Designing an antibody Fv against a Tannerella HicB family protein

The target, a HicB family protein from Tannerella: MTQIEIILERSKDFWWAYSTNVEGINGGGETEEAARREVLQCIELQKELGNLSAHETYKPVFHYAAVELCAY

The starting Fv, heavy and light variable domains: VH: QITLKESGPTLVKPTQTLTLTCTFSGFSLSDPRILLSWIRQPPGKALEWLALIFGAGFILNNPSLKSRLTVTKDTSKNQVVLTMTNMDPVDTATYYCARGGFFSGPDYWGQGTLVTVSS VL: DIQMTQSPSSLSTSVGDRVTITCRASQGIDNELAWYQQKPGKAPKLLIYEASKLQSGVASRFSGSGSGTDFTFTISSLQPEDVATYFCQQDYSPRLTFGQGTKLEIK

Predicted complex (target, then binder):
Amino acid sequence: MTQIEIILERSKDFWWAYSTNVEGINGGGETEEAARREVLQCIELQKELGNLSAHETYKPVFHYAAVELCAY
Amino acid sequence: QITLKESGPTLVKPTQTLTLTCTFSGFSLSDPRILLSWIRQPPGKALEWLALIFGAGFILNNPSLKSRLTVTKDTSKNQVVLTMTNMDPVDTATYYCARGGFFSGPDYWGQGTLVTVSS
Amino acid sequence: DIQMTQSPSSLSTSVGDRVTITCRASQGIDNELAWYQQKPGKAPKLLIYEASKLQSGVASRFSGSGSGTDFTFTISSLQPEDVATYFCQQDYSPRLTFGQGTKLEIK
Repeated sequence: MTQIEIILERSKDFWWAYSTNVEGINGGGETEEAARREVLQCIELQKELGNLSAHETYKPVFHYAAVELCAY
Repeated sequence: QITLKESGPTLVKPTQTLTLTCTFSGFSLSDPRILLSWIRQPPGKALEWLALIFGAGFILNNPSLKSRLTVTKDTSKNQVVLTMTNMDPVDTATYYCARGGFFSGPDYWGQGTLVTVSS
Repeated sequence: DIQMTQSPSSLSTSVGDRVTITCRASQGIDNELAWYQQKPGKAPKLLIYEASKLQSGVASRFSGSGSGTDFTFTISSLQPEDVATYFCQQDYSPRLTFGQGTKLEIK
């Protein structure tokens, strides 16, 4: 099982999701749920494109970005 | 050194499909926090945002353009492609590609390319 | 979408004068507002981000203030090279919107 590390980051009225260890894994949406869903769909797309193994199990691991880094 | 350059046809007939390529250097869309945007400006008018691509995989389009837009990328060539269908004279504008991040608007712009739509 | 209304639409003034341009958002956008300079035939140049932060390499005579819905851009002492169109842009939403612009000229 390969872990995919994903940061969830809120920027005002939008949620961004991006992997720190797997290139090409991104998502976003107007809710946290939408951003999570988009990233999971992105993982499946990368498997279909052959950039990730179709036969391997990937475990997404979500982390929230530190709010202090956003300097609001 | 960050650069972006738009390329494609400068004259398009109504109903045709426009394809523009943004070629960039000095950064990579593999950086997951980079936004690249397409923005246009009709002569003498305000800028209008068309679409963005976020990192390698997320695309958001301006809903007012009724899905006429497609954005694709080729990370091996540092290129992003805008396709816009059913062009009309009101789509005459200078088209820009521009780079930004989550927390700031576009900070690096291409020189722009004027696309004229006429019979 | 978030509408950005800018005033004045044009301004003619003298070298050394203080210039003030305003921008109003149709809803609260906190400090998520940028100011751009655009010279004829050129791409926009970012001057101010997050309402009041000066972009690297931008002259200190440019400044911005405001939050929420009302924002102000100031040139403290107009220089000849500042002849351009200036516009605001919100990035509170990734669906960017821009002000209509203020054309600045020198008498």

The site was mostly beta strand. The target offered the aromatic side chains of Phe14, Trp16 and Tyr18, a stretch from Asn26 to Gly28, and a polar patch running from Glu9 and Ser11 into the loop residues Lys12 and Asp13. Antibody residues are marked heavy or light below, and the rest belong to the target. Numbering runs sequentially along each chain.

All structures and outcomes were computed rather than measured, with each mutation's effect inferred from a predicted interface.

When heavy F54Q and light Y92R were introduced into the starting Fv, predicted binding improved greatly. Heavy Phe54 had rested against Trp16, Tyr18 and Asn26. The glutamine gave up Tyr18 but added a hydrogen bond to the backbone of Ala17, which a phenyl ring cannot supply. Light Tyr92 had lain against Lys12 and Asp13, whereas the arginine made a salt bridge and a backbone hydrogen bond with Asp13. The backbone of heavy Phe103 also picked up a bond to Lys12. Either mutation could have accounted for the gain, and both went forward as the running best.

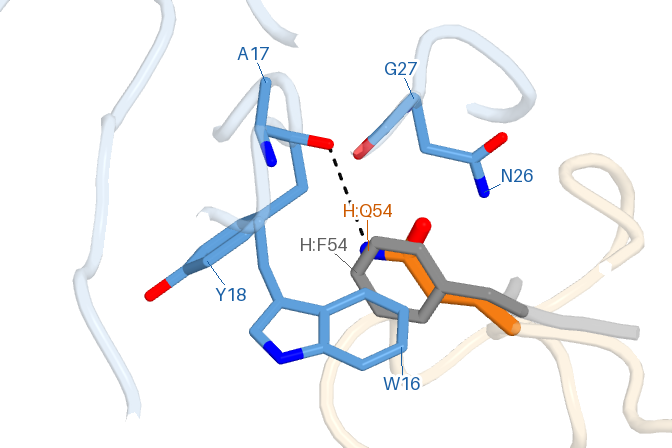
Heavy F54Q, with the old side chain in gray, the new one in orange and target residues including Trp16, Ala17, Tyr18 and Asn26 in blue. Each close-up shows one of several predicted models, with close polar atoms joined by dashes; the text goes by what most predictions agree on, which may be fewer bonds.

Introducing light P94R/R95S was predicted to lower binding sharply. Light Pro94 had sat against Phe14 and Trp16, and light Arg95 had formed a salt bridge with Glu30. The variant could not be placed reliably on the target, so there were no new contacts to interpret. Losing a rigid ring beside the aromatics, losing the charge pair, or both could have been responsible. The pair was dropped.

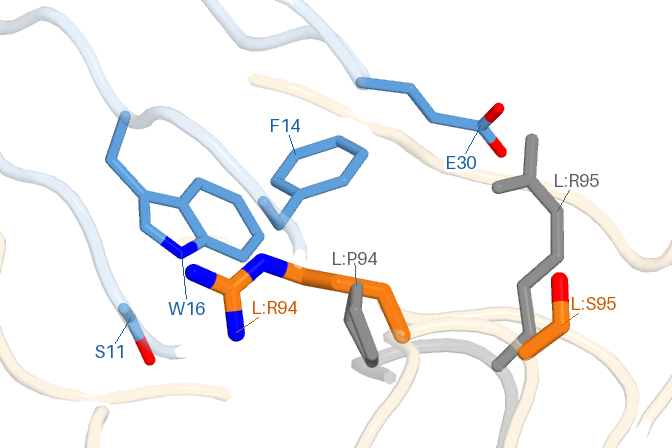
Light P94R/R95S laid onto the earlier design's pose, near target Phe14, Trp16 and Glu30.

The thing to know about heavy F102S/F103G is that it greatly weakened the modelled interaction. Heavy Phe102 had covered Glu9, Trp16 and Tyr18, while heavy Phe103 lay over Glu9 and Ser11. Serine and glycine offer little surface to replace those rings, and glycine also loosens a loop, which may explain why no dependable binding mode emerged. Both phenylalanines stayed.

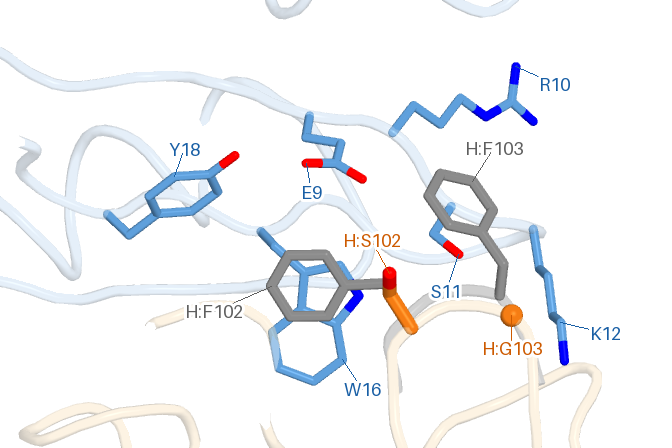
Heavy F102S/F103G beside target Glu9, Ser11, Lys12, Trp16 and Tyr18.

The variant with heavy Q54W and light R92Y probably bound much less strongly, going by the prediction. It removed the glutamine that bonded to Ala17 and the arginine that paired with Asp13, and its position on the target was uncertain. A bulky tryptophan may have been hard to fit beside Trp16, but this design alone could not separate the mutations. Neither was kept.

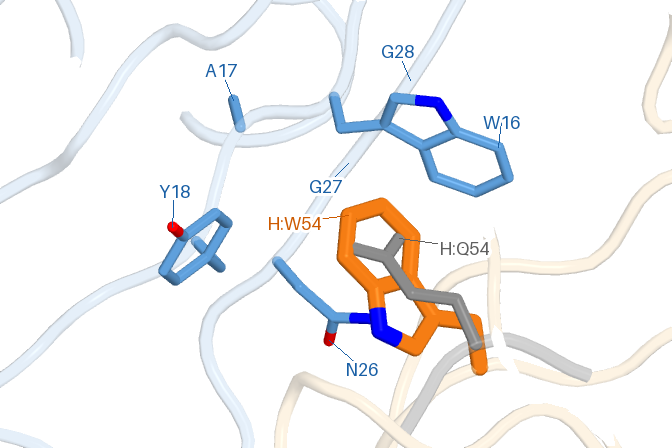
Heavy Q54W among target Trp16, Ala17, Tyr18 and Asn26.

When heavy G57K and light R95K were introduced into the running best, predicted binding was severely weakened. Heavy Gly57 had only grazed Asn26, and light Arg95 had been paired with Glu30. No trustworthy complex came out. A lysine might crowd the space left by glycine or strain its backbone, and in place of arginine it keeps the charge but changes the reach and bonding geometry. The running best stood.

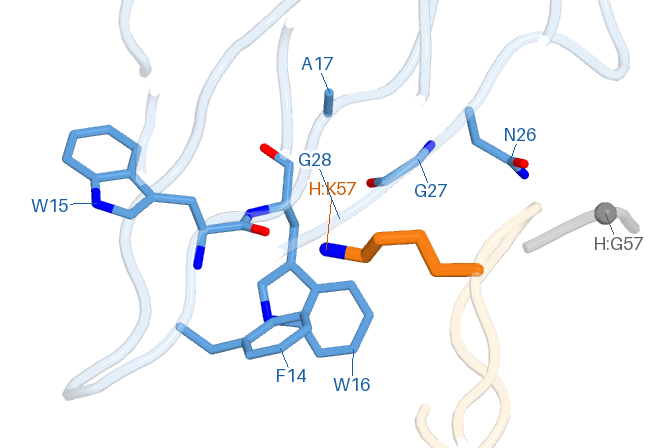
Heavy G57K superimposed on the earlier design's pose, with target Trp16, Asn26 and Gly27.

Introducing heavy L35I raised predicted binding, and it was carried forward. Leucine and isoleucine both touched Trp16, so the direct contact did not explain the gain. Nearby, heavy Ala56 settled against Tyr18 and made a backbone hydrogen bond to Asn26. Heavy Arg33 left Tyr18, and heavy Gln54 lost both its Ala17 bond and its contact with Asn26. The different branching may have shifted how the loops sat.

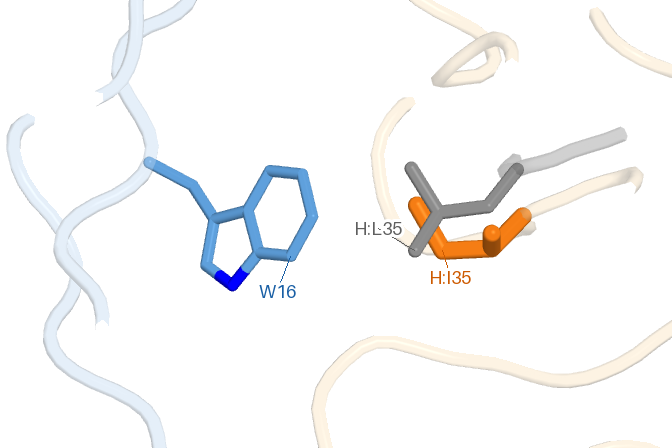
Heavy L35I next to target Trp16.

The point about heavy F103Y is that it strengthened the computed interaction. The ring still lay on Glu9 and Ser11, and the tyrosine now hydrogen bonded to Glu9. Its backbone bond to Lys12 disappeared, as did a contact between light Arg92 and Lys12. A hydroxyl is a natural partner for a carboxylate, and adding one while keeping the ring was the likely benefit. This became the running best.

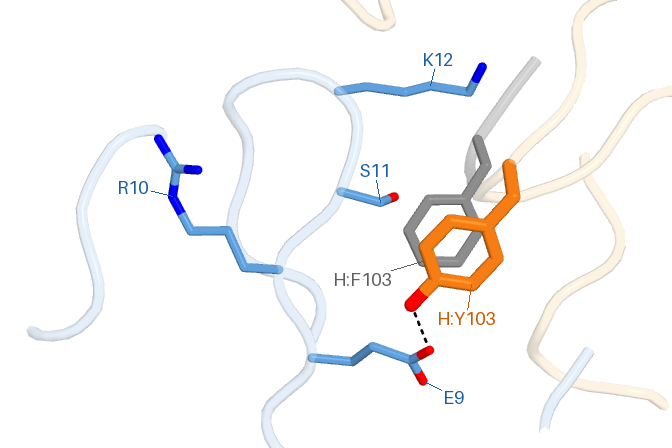
Heavy F103Y with target Glu9, Arg10, Ser11 and Lys12.

The light R92Y variant was expected to bind about as strongly as the running best. Tyrosine kept the contact with Asp13 but could not form the salt bridge, which therefore seemed to be worth little here. In hindsight, that pointed to heavy position 54 as the main cause of both the first design's gain and the loss with heavy Q54W, although the background had changed since. Light Arg92 was retained.

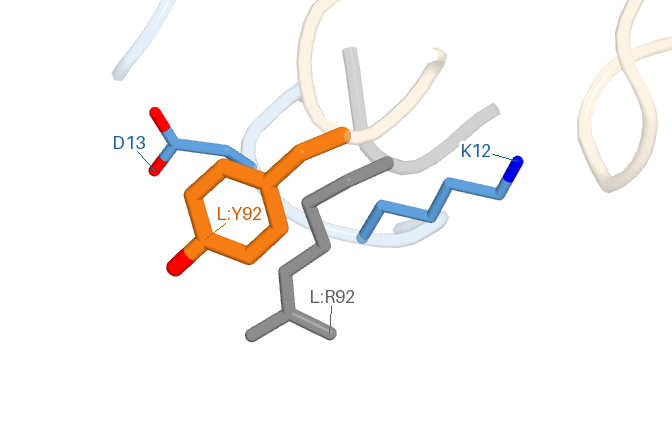
Light R92Y beside target Lys12 and Asp13.

When heavy A56Q/L60V went into the running best, modelled binding was weakened. Heavy Gln56 made the same contacts as the alanine, with Tyr18 and Asn26, so its extra length bought nothing visible. Heavy Leu60 had leaned on Phe14, which the shorter valine hardly reached. That lost packing was a plausible cause, though the mutations were not tested separately. Both were discarded.

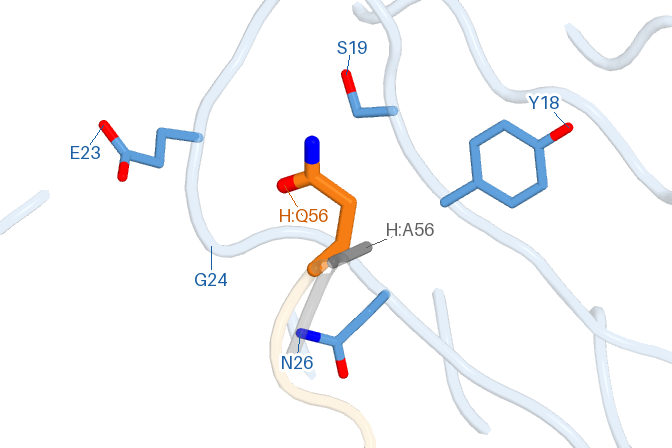
Heavy A56Q near target Tyr18, Gly24 and Asn26.

Introducing heavy R33G/Y103H lowered predicted binding by a wide margin. Heavy Arg33 had formed a salt bridge with Glu9, and the glycine made no consistent contact. Heavy His103 remained engaged, hydrogen bonding to Glu9, Ser11 and, through its backbone, Lys12. Heavy Ala56 lost Tyr18 and Asn26, while heavy Ser30 reached Glu23 and heavy Gln54 regained Asn26. The missing salt bridge was the more obvious suspect, but the smaller ring could also have mattered. The design was set aside.

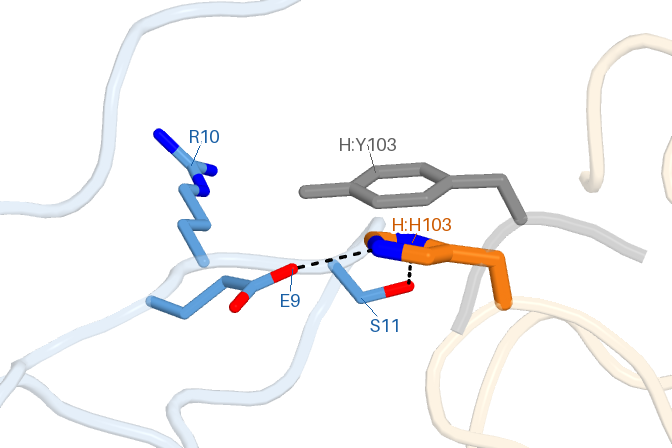
Heavy Y103H with target Glu9, Arg10 and Ser11.

The thing to know about heavy S104R with light S93T is that the pair left the predicted interaction essentially alone. Heavy Ser104 had made a backbone hydrogen bond to Lys12, which the arginine merely brushed. Light position 93 traded a glancing contact with Lys12 for one with Asp13. Neither side chain appeared central to the interface, and the serines stayed.

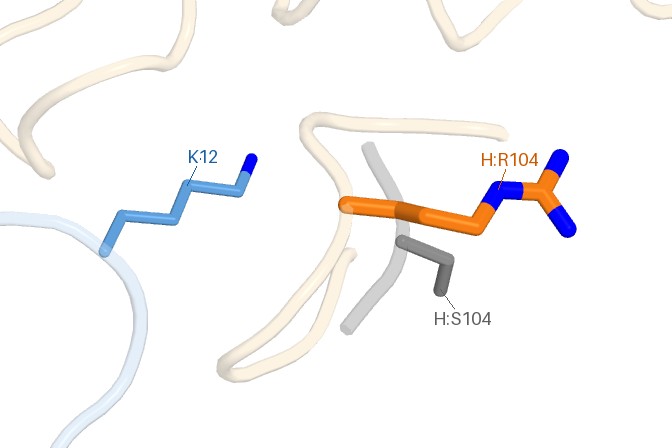
Heavy S104R next to target Lys12.

The heavy I35L/G105P variant probably bound more strongly, according to the model, and became the running best. The restored heavy Leu35 touched Lys12 as well as Trp16, and heavy Phe102 gained packing against Ser11. Heavy Pro105, like the glycine, scarcely met Lys12. Since leucine had earlier done worse than isoleucine, one reading is that proline helped by stiffening CDR-H3 in a suitable shape. It was never tried alone, so the gain belonged to the pair.

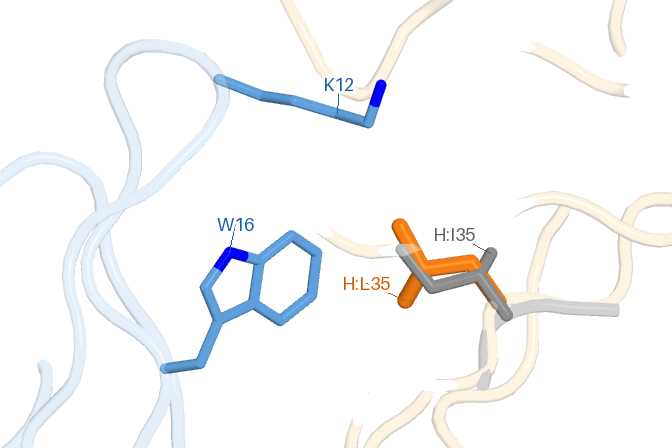
Heavy I35L with target Lys12 and Trp16.

When heavy F58I was introduced, predicted binding was weakened. The phenylalanine had spread across Phe14, Trp16, Asn26, Gly27 and Gly28, and isoleucine no longer reached Asn26 or Gly28. Glycines leave a strand's backbone exposed, and a flat ring probably covered that surface better than a smaller, branched side chain. Heavy Phe58 was kept.

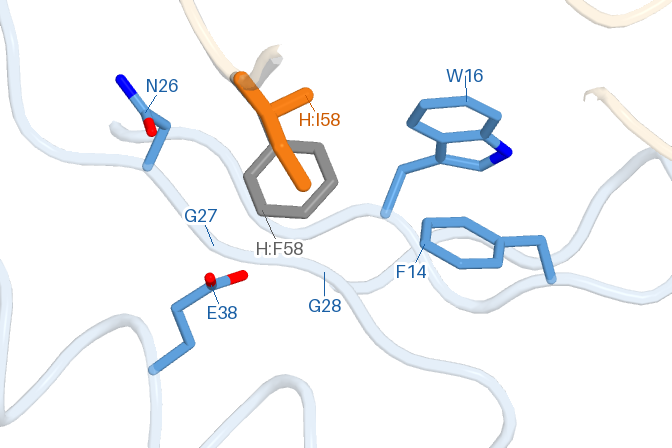
Heavy F58I over target Phe14, Trp16, Asn26, Gly27 and Gly28.

Introducing heavy Y103R was computed to lower binding drastically. The tyrosine had bonded to Glu9 and rested on Ser11. Arginine might look a good match for a glutamate, yet the variant found no convincing position on the target. The spot seemed to need a large aromatic ring, and with heavy Arg33 already on Glu9, more positive charge may have been unwelcome. The tyrosine remained.

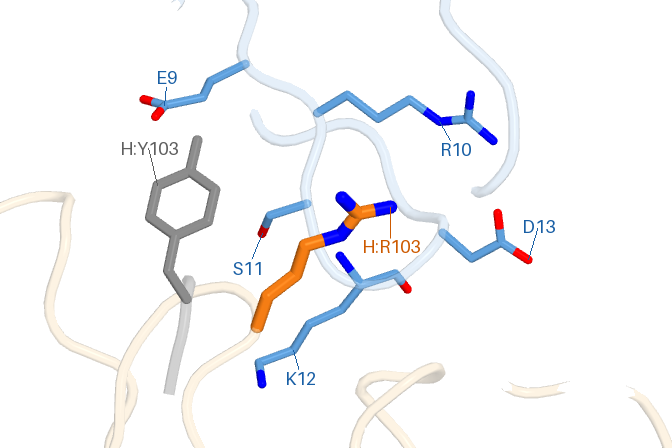
Heavy Y103R placed on the earlier design's pose, near target Glu9, Ser11 and Lys12.

The point about heavy R33N/G57S is that it weakened the modelled interaction a great deal. Heavy Asn33 lost the salt bridge and only skimmed Glu9 and Tyr18. Heavy Ser57 added hydrogen bonds to Asn26 and the Gly24 backbone. Packing shifted elsewhere too, with heavy Phe58 reaching Glu38 and heavy Ala56 leaving Tyr18. Both designs lacking heavy Arg33 had now fared badly, suggesting that new hydrogen bonds could not replace its charge pair, though each carried a second mutation. This one was also dropped.

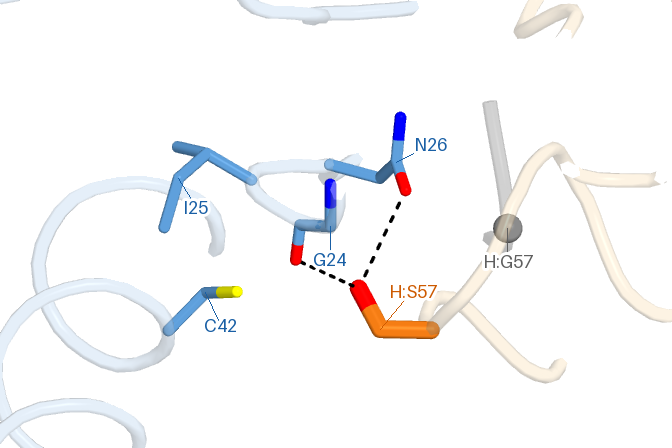
Heavy G57S beside target Gly24, Ile25 and Asn26.

The heavy Q54L variant was predicted to bind far less strongly. Leucine kept the Trp16 contact and added Asn26. Around it, heavy Arg33 shifted its packing from Glu9 to Tyr18, heavy Ala56 left Tyr18, heavy Gly57 bonded to Asn26 and heavy Tyr103 packed against Glu9. These exchanges did not readily explain so large a loss. A polar amide may suit this spot near the target backbone better than leucine, phenylalanine or tryptophan, even though its Ala17 bond was no longer seen. Glutamine stayed.

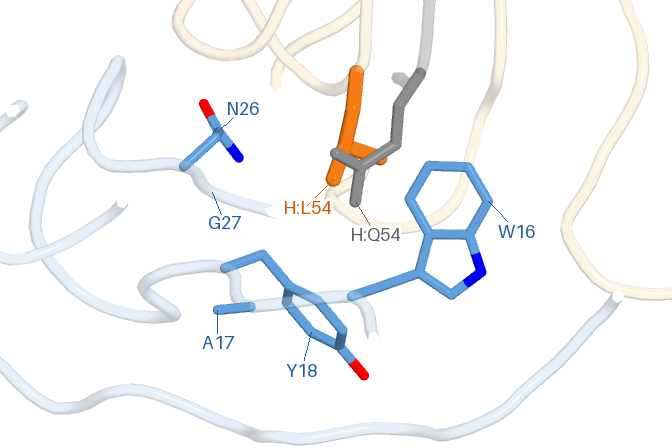
Heavy Q54L among target Trp16, Ala17, Tyr18 and Asn26.

When light P94L was introduced into the running best, computed binding was weakened. Leucine touched Lys12, Phe14 and Trp16 just as proline had, and light Arg92 gained a backbone hydrogen bond with Asp13. However, heavy Leu52 came away from Trp16 and heavy Leu60 from Phe14, so the larger side chain may have disturbed its neighbors' fit. Proline was retained.

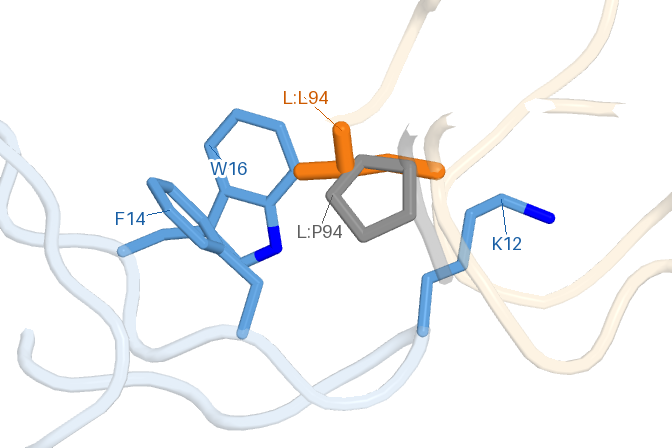
Light P94L against target Lys12, Phe14 and Trp16.

The best design overall carried heavy F54Q/F103Y/G105P and light Y92R, with heavy position 35 back at leucine. It had a confidently modelled interface and was predicted to bind far better than the start.

Its sequence: VH: QITLKESGPTLVKPTQTLTLTCTFSGFSLSDPRILLSWIRQPPGKALEWLALIQGAGFILNNPSLKSRLTVTKDTSKNQVVLTMTNMDPVDTATYYCARGGFYSPPDYWGQGTLVTVSS VL: DIQMTQSPSSLSTSVGDRVTITCRASQGIDNELAWYQQKPGKAPKLLIYEASKLQSGVASRFSGSGSGTDFTFTISSLQPEDVATYFCQQDRSPRLTFGQGTKLEIK

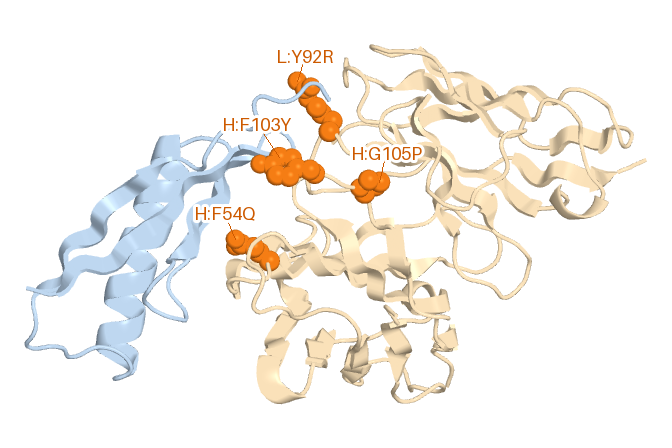
The whole final complex, with the target in pale blue, the Fv in pale orange and the side chains that differ from the start as orange spheres.

Taken together, the predictions favored a binder that covered the target's Phe14, Trp16 and Tyr18 with broad rings at heavy Phe58 and Phe102, supported by heavy Leu35, Leu52 and Leu60 and the compact light Pro94. Heavy position 54 was the exception, where polar glutamine did better than the hydrophobic alternatives. At Glu9 they favored a salt bridge from heavy Arg33 alongside a hydrogen-bonding aromatic, heavy Tyr103. Lys12 was held by light Asp91 and the CDR-H3 backbone, perhaps steadied by heavy Pro105.

Light positions 92 and 93 and heavy position 104 tolerated the swaps made there in the neutral designs. The predictions argued against shrinking the interface aromatics, putting arginine at heavy 103, or replacing heavy Gln54 or light Pro94. On the weaker evidence of paired mutations, they also favored leaving heavy Arg33, Ala56, Gly57 and Leu60 and light Arg95 in place.